A minibinder for a NusG family protein

The target, a transcription termination/antitermination NusG family protein from Enterobacter agglomerans (possibly one domain of it): MERWYITHCQSKNLMRILKQATMLSSECYLPVETRITRRKDCGGTRFSQKPLFPGYLFIRFDLEVIHPGKFTDINGIYYFLTTGEKLCVINDDIVNALKCVHNLRFEPSGNCVQCTNFSAALISSIQRIYTISGPLERQVELLKLLQSDDFLVRH

The starting binder, 65 residues long: QEELRRRLEELSELYQRLFQEFVSRFGDQKRFSPREERERQEALRRIYEAHRQAEEVVDQLRALQ

Here is the predicted structure of the unmutated complex.
């Protein structure tokens, strides 16, 4: 069964890493936040993106089909996060809600119908992560969400 | 609450330093001797410990609400 896993990876050359990991997996996901700033010199609007969880890359694959070592052989993927002695698994609803909240916040013409498919508590938890300035605190909040009773994935 | 926030900032700085040290020592290397693998695992343990301590601080901050 394919599941979502988290790797800790370098911040440089993310496009190469994504390409190489996607060749081995069914999907890779790098959560980002989009910042909107008003330029002082021209009054225009500028959009920039940075990782929502710096150093984290989400990879969807089947542990019975592909050994995790295939991904850590990629330069810039250092290790998979674990809980205890097992790989940390992300509930599919959390990944899909992350994508949905990003679209809601940063695509003004976007439809929020997909966000109504998730619990208000899940959506609120993700929106709160965007209010956190520290990368470590964001990572902690993500991991607490993954391990909550509502989203715990059995190994 | 202010003391717990200061502690979390200190842990964030520690985490970033430990991760940068890990990358500097092991990031480009793919094969490790038994000694190097032990050193790599110890470096990872320190990163996990900083994360665990940050989780405890976050729990304490939530309990104060």
């Amino acid at each position: 069964m394919e599941r979502w896993y988290i790797t800790h990876c370098q911040s440089k050359n993310l496009m190469r890493i994504l390409k190489q990991a996607t060749m081995l997996s069914s999907e890779c996901y790098l959560p980002v936040e989009t910042r909107i700033t008003r330029r002082k010199d021209c009054g225009g609007t500028r959009f920039s993106q940075k990782p929502l969880f710096p150093g984290y890359l989400f990879i969807r694959f089947d542990l019975e089909v592909i050994h995790p070592g295939k991904f850590t052989d990629i330069n810039g993927i250092y290790y998979f996060l674990t809980t205890g002695e097992k790989l940390c698994v992300i509930n599919d609803d959390i990944v899909n809600a992350l994508k949905c909240v990003h679209n809601l916040r940063f695509e003004p013409s976007g439809n929020c119908v997909q966000c109504t498919n998730f619990s208000a508590a899940l959506i609120s938890s993700i929106q709160r992560i965007y209010t956190i300035s520290g990368p470590l605190e964001r990572q902690v909040e993500l991991l607490k969400l993954l391990q909550s009773d509502d989203f715990l994935v059995r190994h | 609450q202010e003391e717990l926030r200061r502690r979390l900032e200190e842990l964030s700085e520690l985490y970033q330093r430990l991760f940068q040290e890990f990358v500097s020592r092991f990031g480009d290397q793919k094969r490790f001797s038994p000694r190097e693998e032990r050193e790599r695992q110890e470096a990872l343990r320190r990163i996990y410990e900083a994360h665990r301590q940050a989780e405890e601080v976050v729990d304490q901050l939530r309990a104060l609400q």

The site joined the target's strand residues His8, Tyr56, Tyr78 and Tyr79 to a helical face running from Leu136 to Lys144, with the stretch from Thr72 to Ile77 alongside. The binder covered it with two helices and their connecting loop. All structures and binding effects here are computed estimates that would need experimental confirmation. Each variant was built on, and compared with, the best design up to that point, called the reference.

1. The first variant combined Y15K, V23F, E55F and R62Q. Tyr15 had hydrogen-bonded to target His8 and Gln139, Val23 and Glu55 had touched target Tyr78 and Val140, and Arg62 had formed a salt bridge with target Glu141. Following these changes, the complex was predicted to be far less stable. No reliable placement emerged. Losing polar contacts while adding bulky rings may have been too much, but no single change could be blamed.

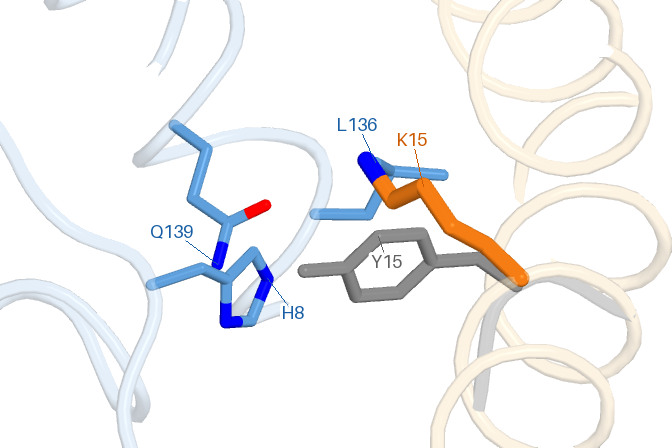
Y15K overlaid on the earlier pose near target His8, Leu136 and Gln139, with the old side chain gray, the new one orange and target residues blue. Dashes in these pictures mark polar contacts in a single prediction; the discussion ignores those that don't recur across predictions.

2. Next came Y15H, E36Q, H51F and D59E. Tyr15 and His51 had both hydrogen-bonded to target Gln139, Asp59 had paired with target Lys144, and Glu36 had no lasting contact. From what the model said, the set likely diminished binding greatly. The binder's position was unresolved, possibly because both partners of Gln139 had been altered together.

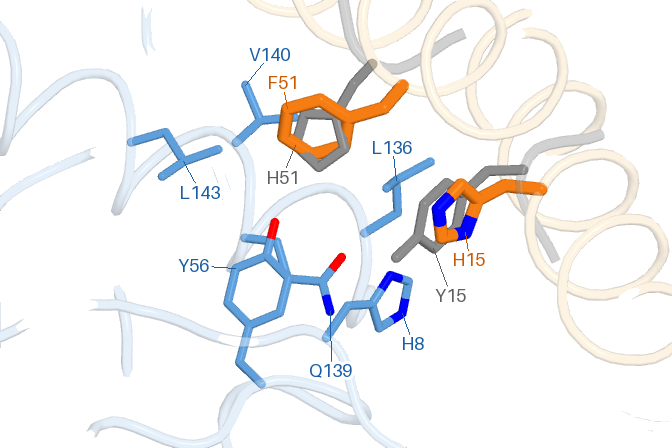
H51F and Y15H among target His8, Tyr56, Leu136, Gln139, Val140 and Leu143.

3. K30T and V58Y were tried together. Lys30, in the loop, had hydrogen-bonded to the backbone of target Thr72 and Ile74, while Val58 had rested against target Val140 and Lys144. The predicted binding verdict was strongly unfavorable, and the model could not settle on an arrangement. Threonine probably lacked lysine's reach, and tyrosine may have crowded a space suited to valine.

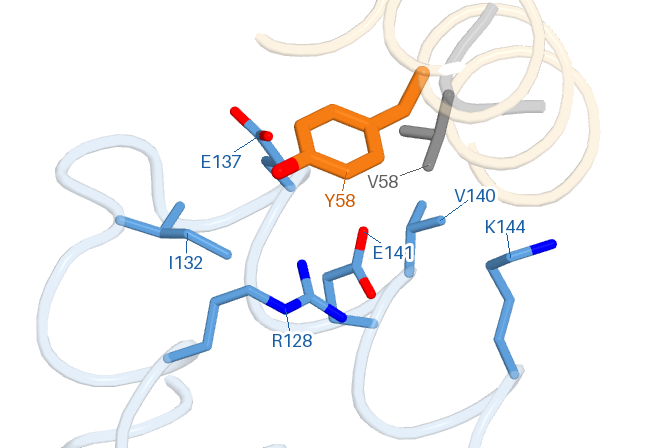
V58Y overlaid on the earlier pose beside target Arg128, Glu137, Val140, Glu141 and Lys144.

4. This variant carried Y15Q, V23G, D28P and L44I. Tyr15 had contacted target His8, Leu136 and Gln139, Val23 and Leu44 had lain against target Tyr78 and Tyr79, and Asp28 had no steady partner. With the binder so modified, its predicted affinity rose, and this became the reference. Gln15 kept the Gln139 hydrogen bond and Leu136 contact, Ile44 stayed on Tyr79, Gly23 only grazed Tyr78, and Pro28 remained free. Binder Phe19 moved from Tyr78 toward target Gly55 and Tyr56, and binder Phe22 reached His8. Smaller neighbors may have let these rings seat better, though the changes were not separated.

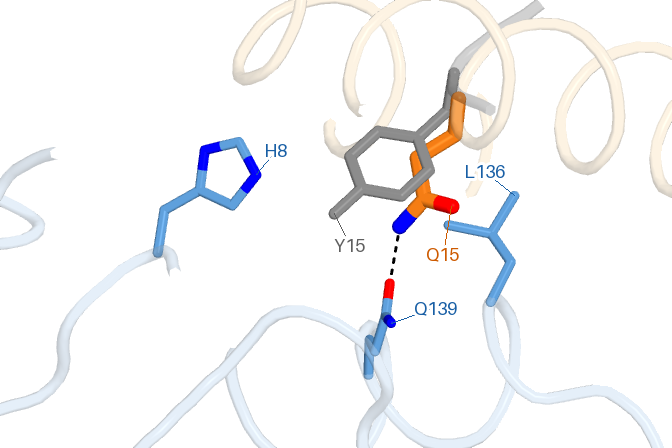
Y15Q next to target His8, Leu136 and Gln139.

5. I44Y and Y48L altered the second helix, where Ile44 had touched target Tyr79 and Tyr48 had hydrogen-bonded to the backbone of target Thr82. After these changes, the modelled complex was much less stable. It had no dependable geometry to inspect, but a tyrosine at 44 may have been too large to sit against Tyr79.

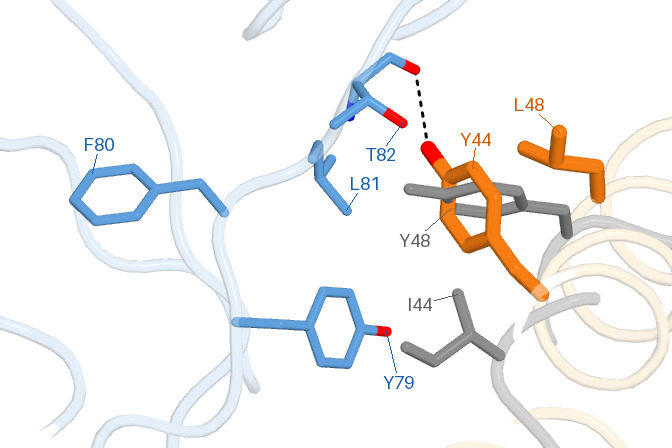
I44Y and Y48L near target Tyr79, Phe80, Leu81 and Thr82.

6. F19Y, I44L, Y48I and V58W came as a group. Phe19 had nestled against target His8, Gly55 and Tyr56, while Ile44, Tyr48 and Val58 had met target Tyr79, Thr82 and Val140, respectively. According to the model, the group likely weakened binding sharply, and the binder could not be placed with confidence. A large ring at 58 was again a suspect, as was the added hydroxyl at 19.

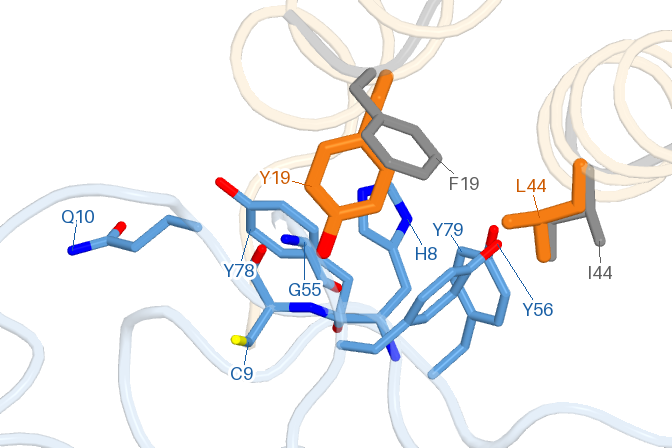
F19Y and I44L overlaid on the earlier pose near target His8, Gly55, Tyr56, Tyr78 and Tyr79.

7. Y48A and E55S shortened two side chains. Tyr48 had bonded to the backbone of target Thr82, and Glu55 had leaned on target Val140 and Lys144. The computed verdict on binding was favorable, and both changes entered the reference. Ala48 made no lasting contact, while Ser55 hydrogen-bonded to Lys144. The Thr82 bond was evidently dispensable, and a short polar side chain may have suited the spot beside Lys144, although either change could have supplied the gain.

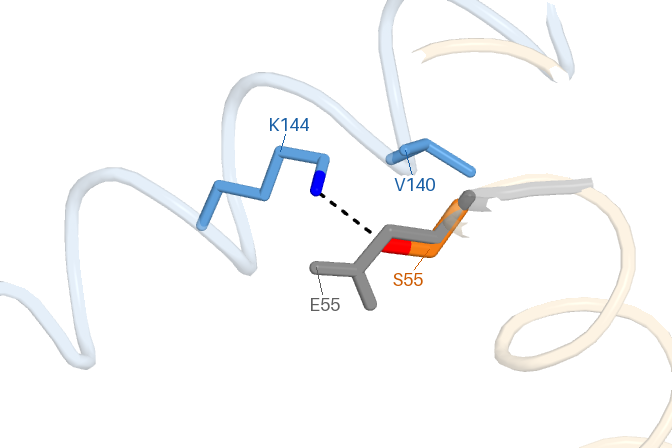
E55S beside target Val140 and Lys144.

8. I44S was paired with H51F. Ile44 had covered target Tyr79, and His51 had hydrogen-bonded to target Tyr56 and Gln139 while touching Leu136 and Leu143. Through these changes, the predicted affinity fell steeply. Ser44 still met Tyr79, and Phe51 lay against Leu136, Gln139, Val140 and Leu143 without hydrogen bonds. Serine probably offered Tyr79 too little nonpolar surface, and phenylalanine may have been too bulky for its place.

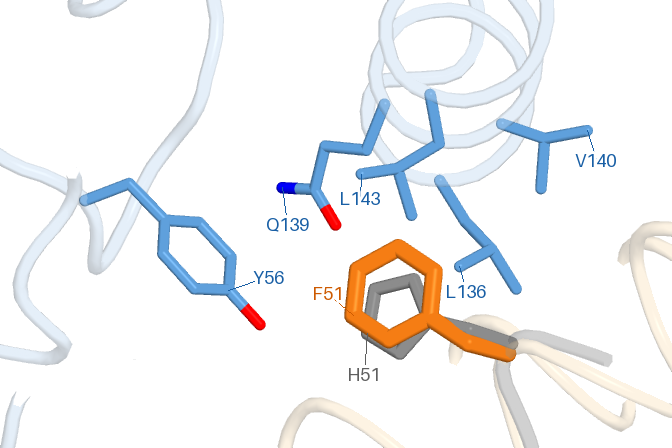
H51F among target Tyr56, Leu136, Gln139, Val140 and Leu143.

9. F22W and D59L followed. Phe22 had sat among target His8, Tyr78 and Tyr79, and Asp59 had formed a salt bridge with target Lys144. With these changes, the complex was expected to be far less stable, and its structure was uncertain. Tryptophan may have overfilled the aromatic cluster, and leucine could not pair with lysine's charge.

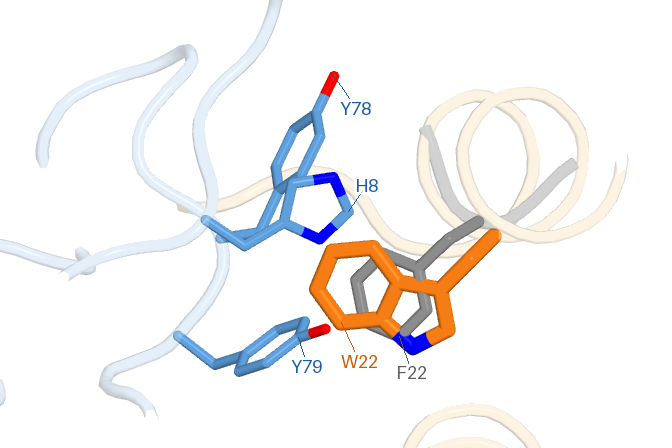
F22W overlaid on the earlier pose with target His8, Tyr78 and Tyr79.

10. This variant combined Q15F and R62E. Gln15 had hydrogen-bonded to target Gln139 and touched Leu136, while Arg62 had paired with target Glu141 close to the like-charged Arg128. The model suggested that binding was likely diminished. Phe15 contacted target His8, Leu136 and Gln139 but lost the hydrogen bond. Glu62 formed salt bridges with target Arg128 and Lys144 yet sat near Glu141, and binder Ser55 lost its bond to Lys144. In this mixed-charge patch, reversal apparently traded one repulsion for another.

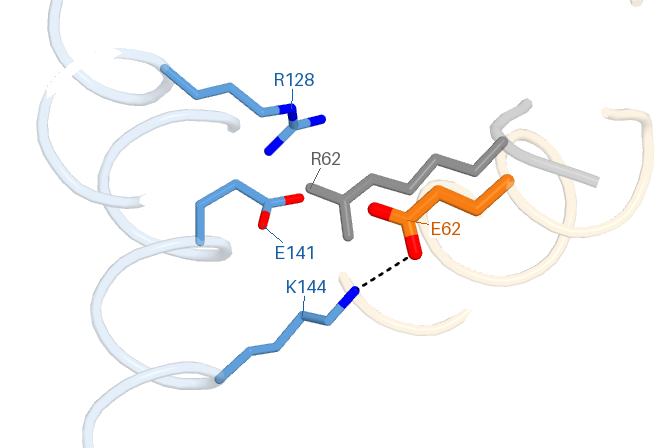
R62E among target Arg128, Glu141 and Lys144.

11. I44L and H51M were made together. Ile44 had touched target Tyr79, and His51 had bonded to target Tyr56 and Gln139. Looking at this pair, the predicted binding verdict was unfavorable. Leu44 kept the Tyr79 contact, and Met51 lay against target Leu136, Val140 and Leu143. Elsewhere, binder Gln15 left Leu136 and binder Phe22 left target His8. Methionine's length or leucine's different branching may have shifted the helices slightly.

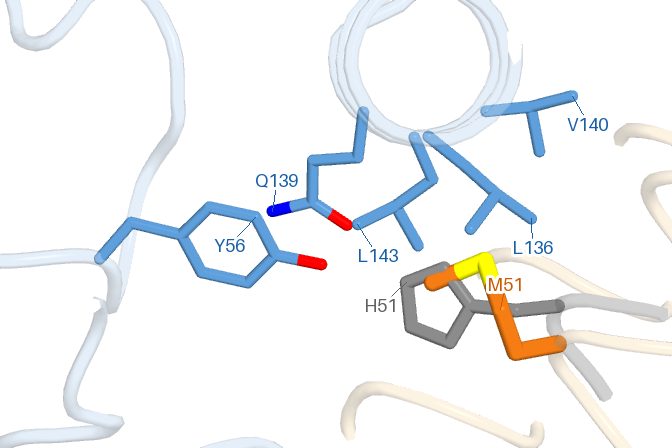
H51M among target Tyr56, Leu136, Gln139, Val140 and Leu143.

12. F22A, G27L, I47Y and R62D were combined. Phe22 had contacted target His8, Tyr78 and Tyr79, Gly27 and Ile47 had only brushed that cluster, and Arg62 had paired with target Glu141. Once the binder was modified, its computed affinity dropped greatly. It also bound in a different pose: Ala22 had no steady partner, Leu27 met target Glu137 and Val140, Tyr47 met target His8 and Leu136, and Asp62 reached target Arg16 and Asn75. Removing the Phe22 ring plausibly released an anchor of the earlier arrangement.

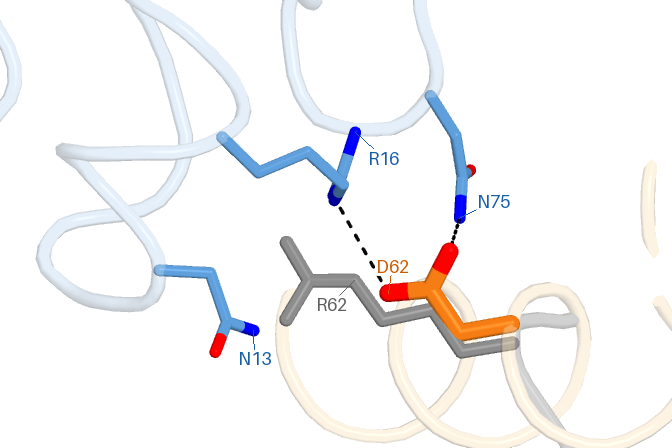
R62D near target Asn13, Arg16 and Asn75, with the old binder overlaid on the new pose.

13. F19Y returned, this time with R40Y. Phe19 had lain against target His8, Gly55 and Tyr56, and Arg40 had hydrogen-bonded to the backbone of target Tyr78. Following the changes, the predicted complex was much less stable, with no trustworthy placement. Both variants containing Tyr19 had now fared poorly, suggesting little room for a hydroxyl, though losing arginine's backbone bond could also have been responsible.

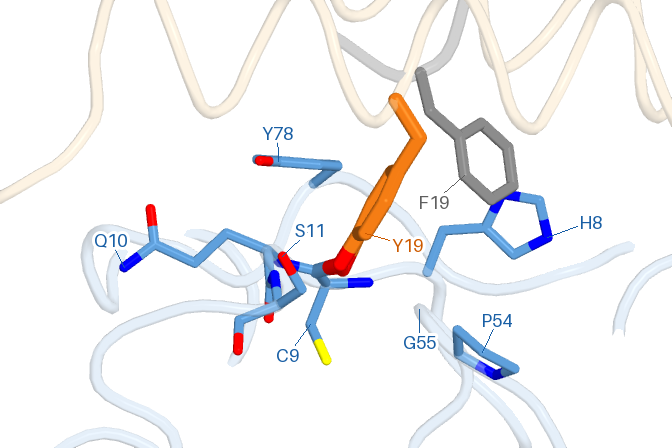
F19Y near target His8, Cys9, Gln10, Pro54, Gly55 and Tyr78.

14. A50V and H51V changed adjacent residues. Ala50 had no steady contact, whereas His51 had bonded to target Tyr56 and Gln139 and touched Leu136 and Leu143. From what the model said, the pair likely enhanced binding, and it joined the reference. Val50 just skimmed Leu136, and Val51 lightly met Leu136, Gln139, Val140 and Leu143. These faint contacts did not explain the gain. Phenylalanine, methionine and valine all gave up histidine's hydrogen bonds, so compactness may have been what set valine apart.

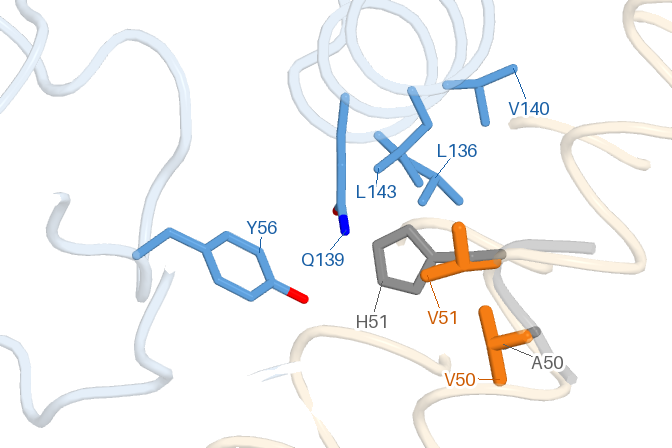
H51V and A50V near target Tyr56, Leu136, Gln139, Val140 and Leu143.

15. P34G and E42A replaced second-helix residues that had no lasting contact with the target. The predicted binding verdict was roughly neutral, so the reference was kept. Neither new residue engaged the target, which probably explained the small effect.

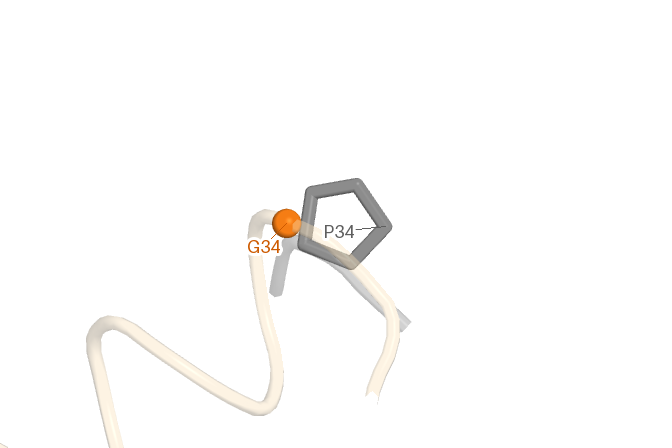
P34G, with no target residue close enough to be drawn.

16. E3A and S12G altered the first helix, where Glu3 had no steady partner and Ser12 had touched target Leu136. With these changes, the predicted affinity held about steady, and the reference stayed. Ala3 remained free, Gly12 only grazed Leu136, and binder Phe19 picked up target Gly55. The serine contact appeared to contribute little.

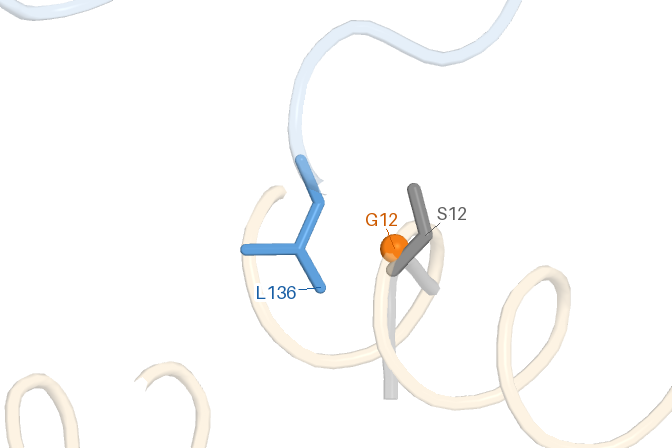
S12G beside target Leu136.

The best design was variant 14, which carried Y15Q, V23G, D28P, L44I, Y48A, A50V, H51V and E55S. It had a confidently modelled interface and was predicted to bind far better than the starting binder.

Its sequence: QEELRRRLEELSELQQRLFQEFGSRFGPQKRFSPREERERQEAIRRIAEVVRQASEVVDQLRALQ

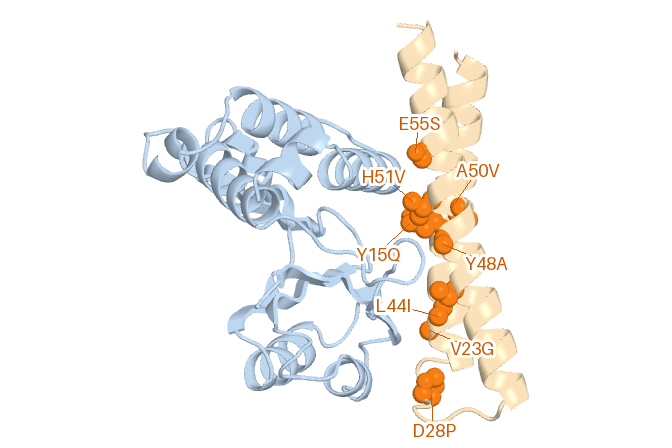
The whole final complex, with the target pale blue, the binder pale orange and the side chains that differ from the start as orange spheres.

Most changes were tested in groups, so the preferences at single positions remain inferences. On the target's aromatic patch of His8, Tyr56, Tyr78 and Tyr79, the predictions favored phenylalanine at binder positions 19 and 22 and isoleucine at 44. Beside it, they favored keeping the long, basic Lys30 and Arg40, which hydrogen-bonded to the target backbone.

Along the target's helical face, they favored glutamine at binder position 15 to bond with Gln139, compact residues at 51, 54 and 58 over Leu136 and Val140, and serine at 55 toward Lys144. The best design also kept salt bridges from binder Arg5, Asp59 and Arg62 to target Glu137, Lys144 and Glu141, respectively. Binder positions 3, 12, 34 and 42 tolerated the changes tried.

The predictions argued against large rings at 44, 51, 55 and 58, tyrosine at 19, a much larger or smaller residue at 22, and an acid at 62. Overall, they favored keeping the phenylalanine and polar anchors and trimming the side chains around them.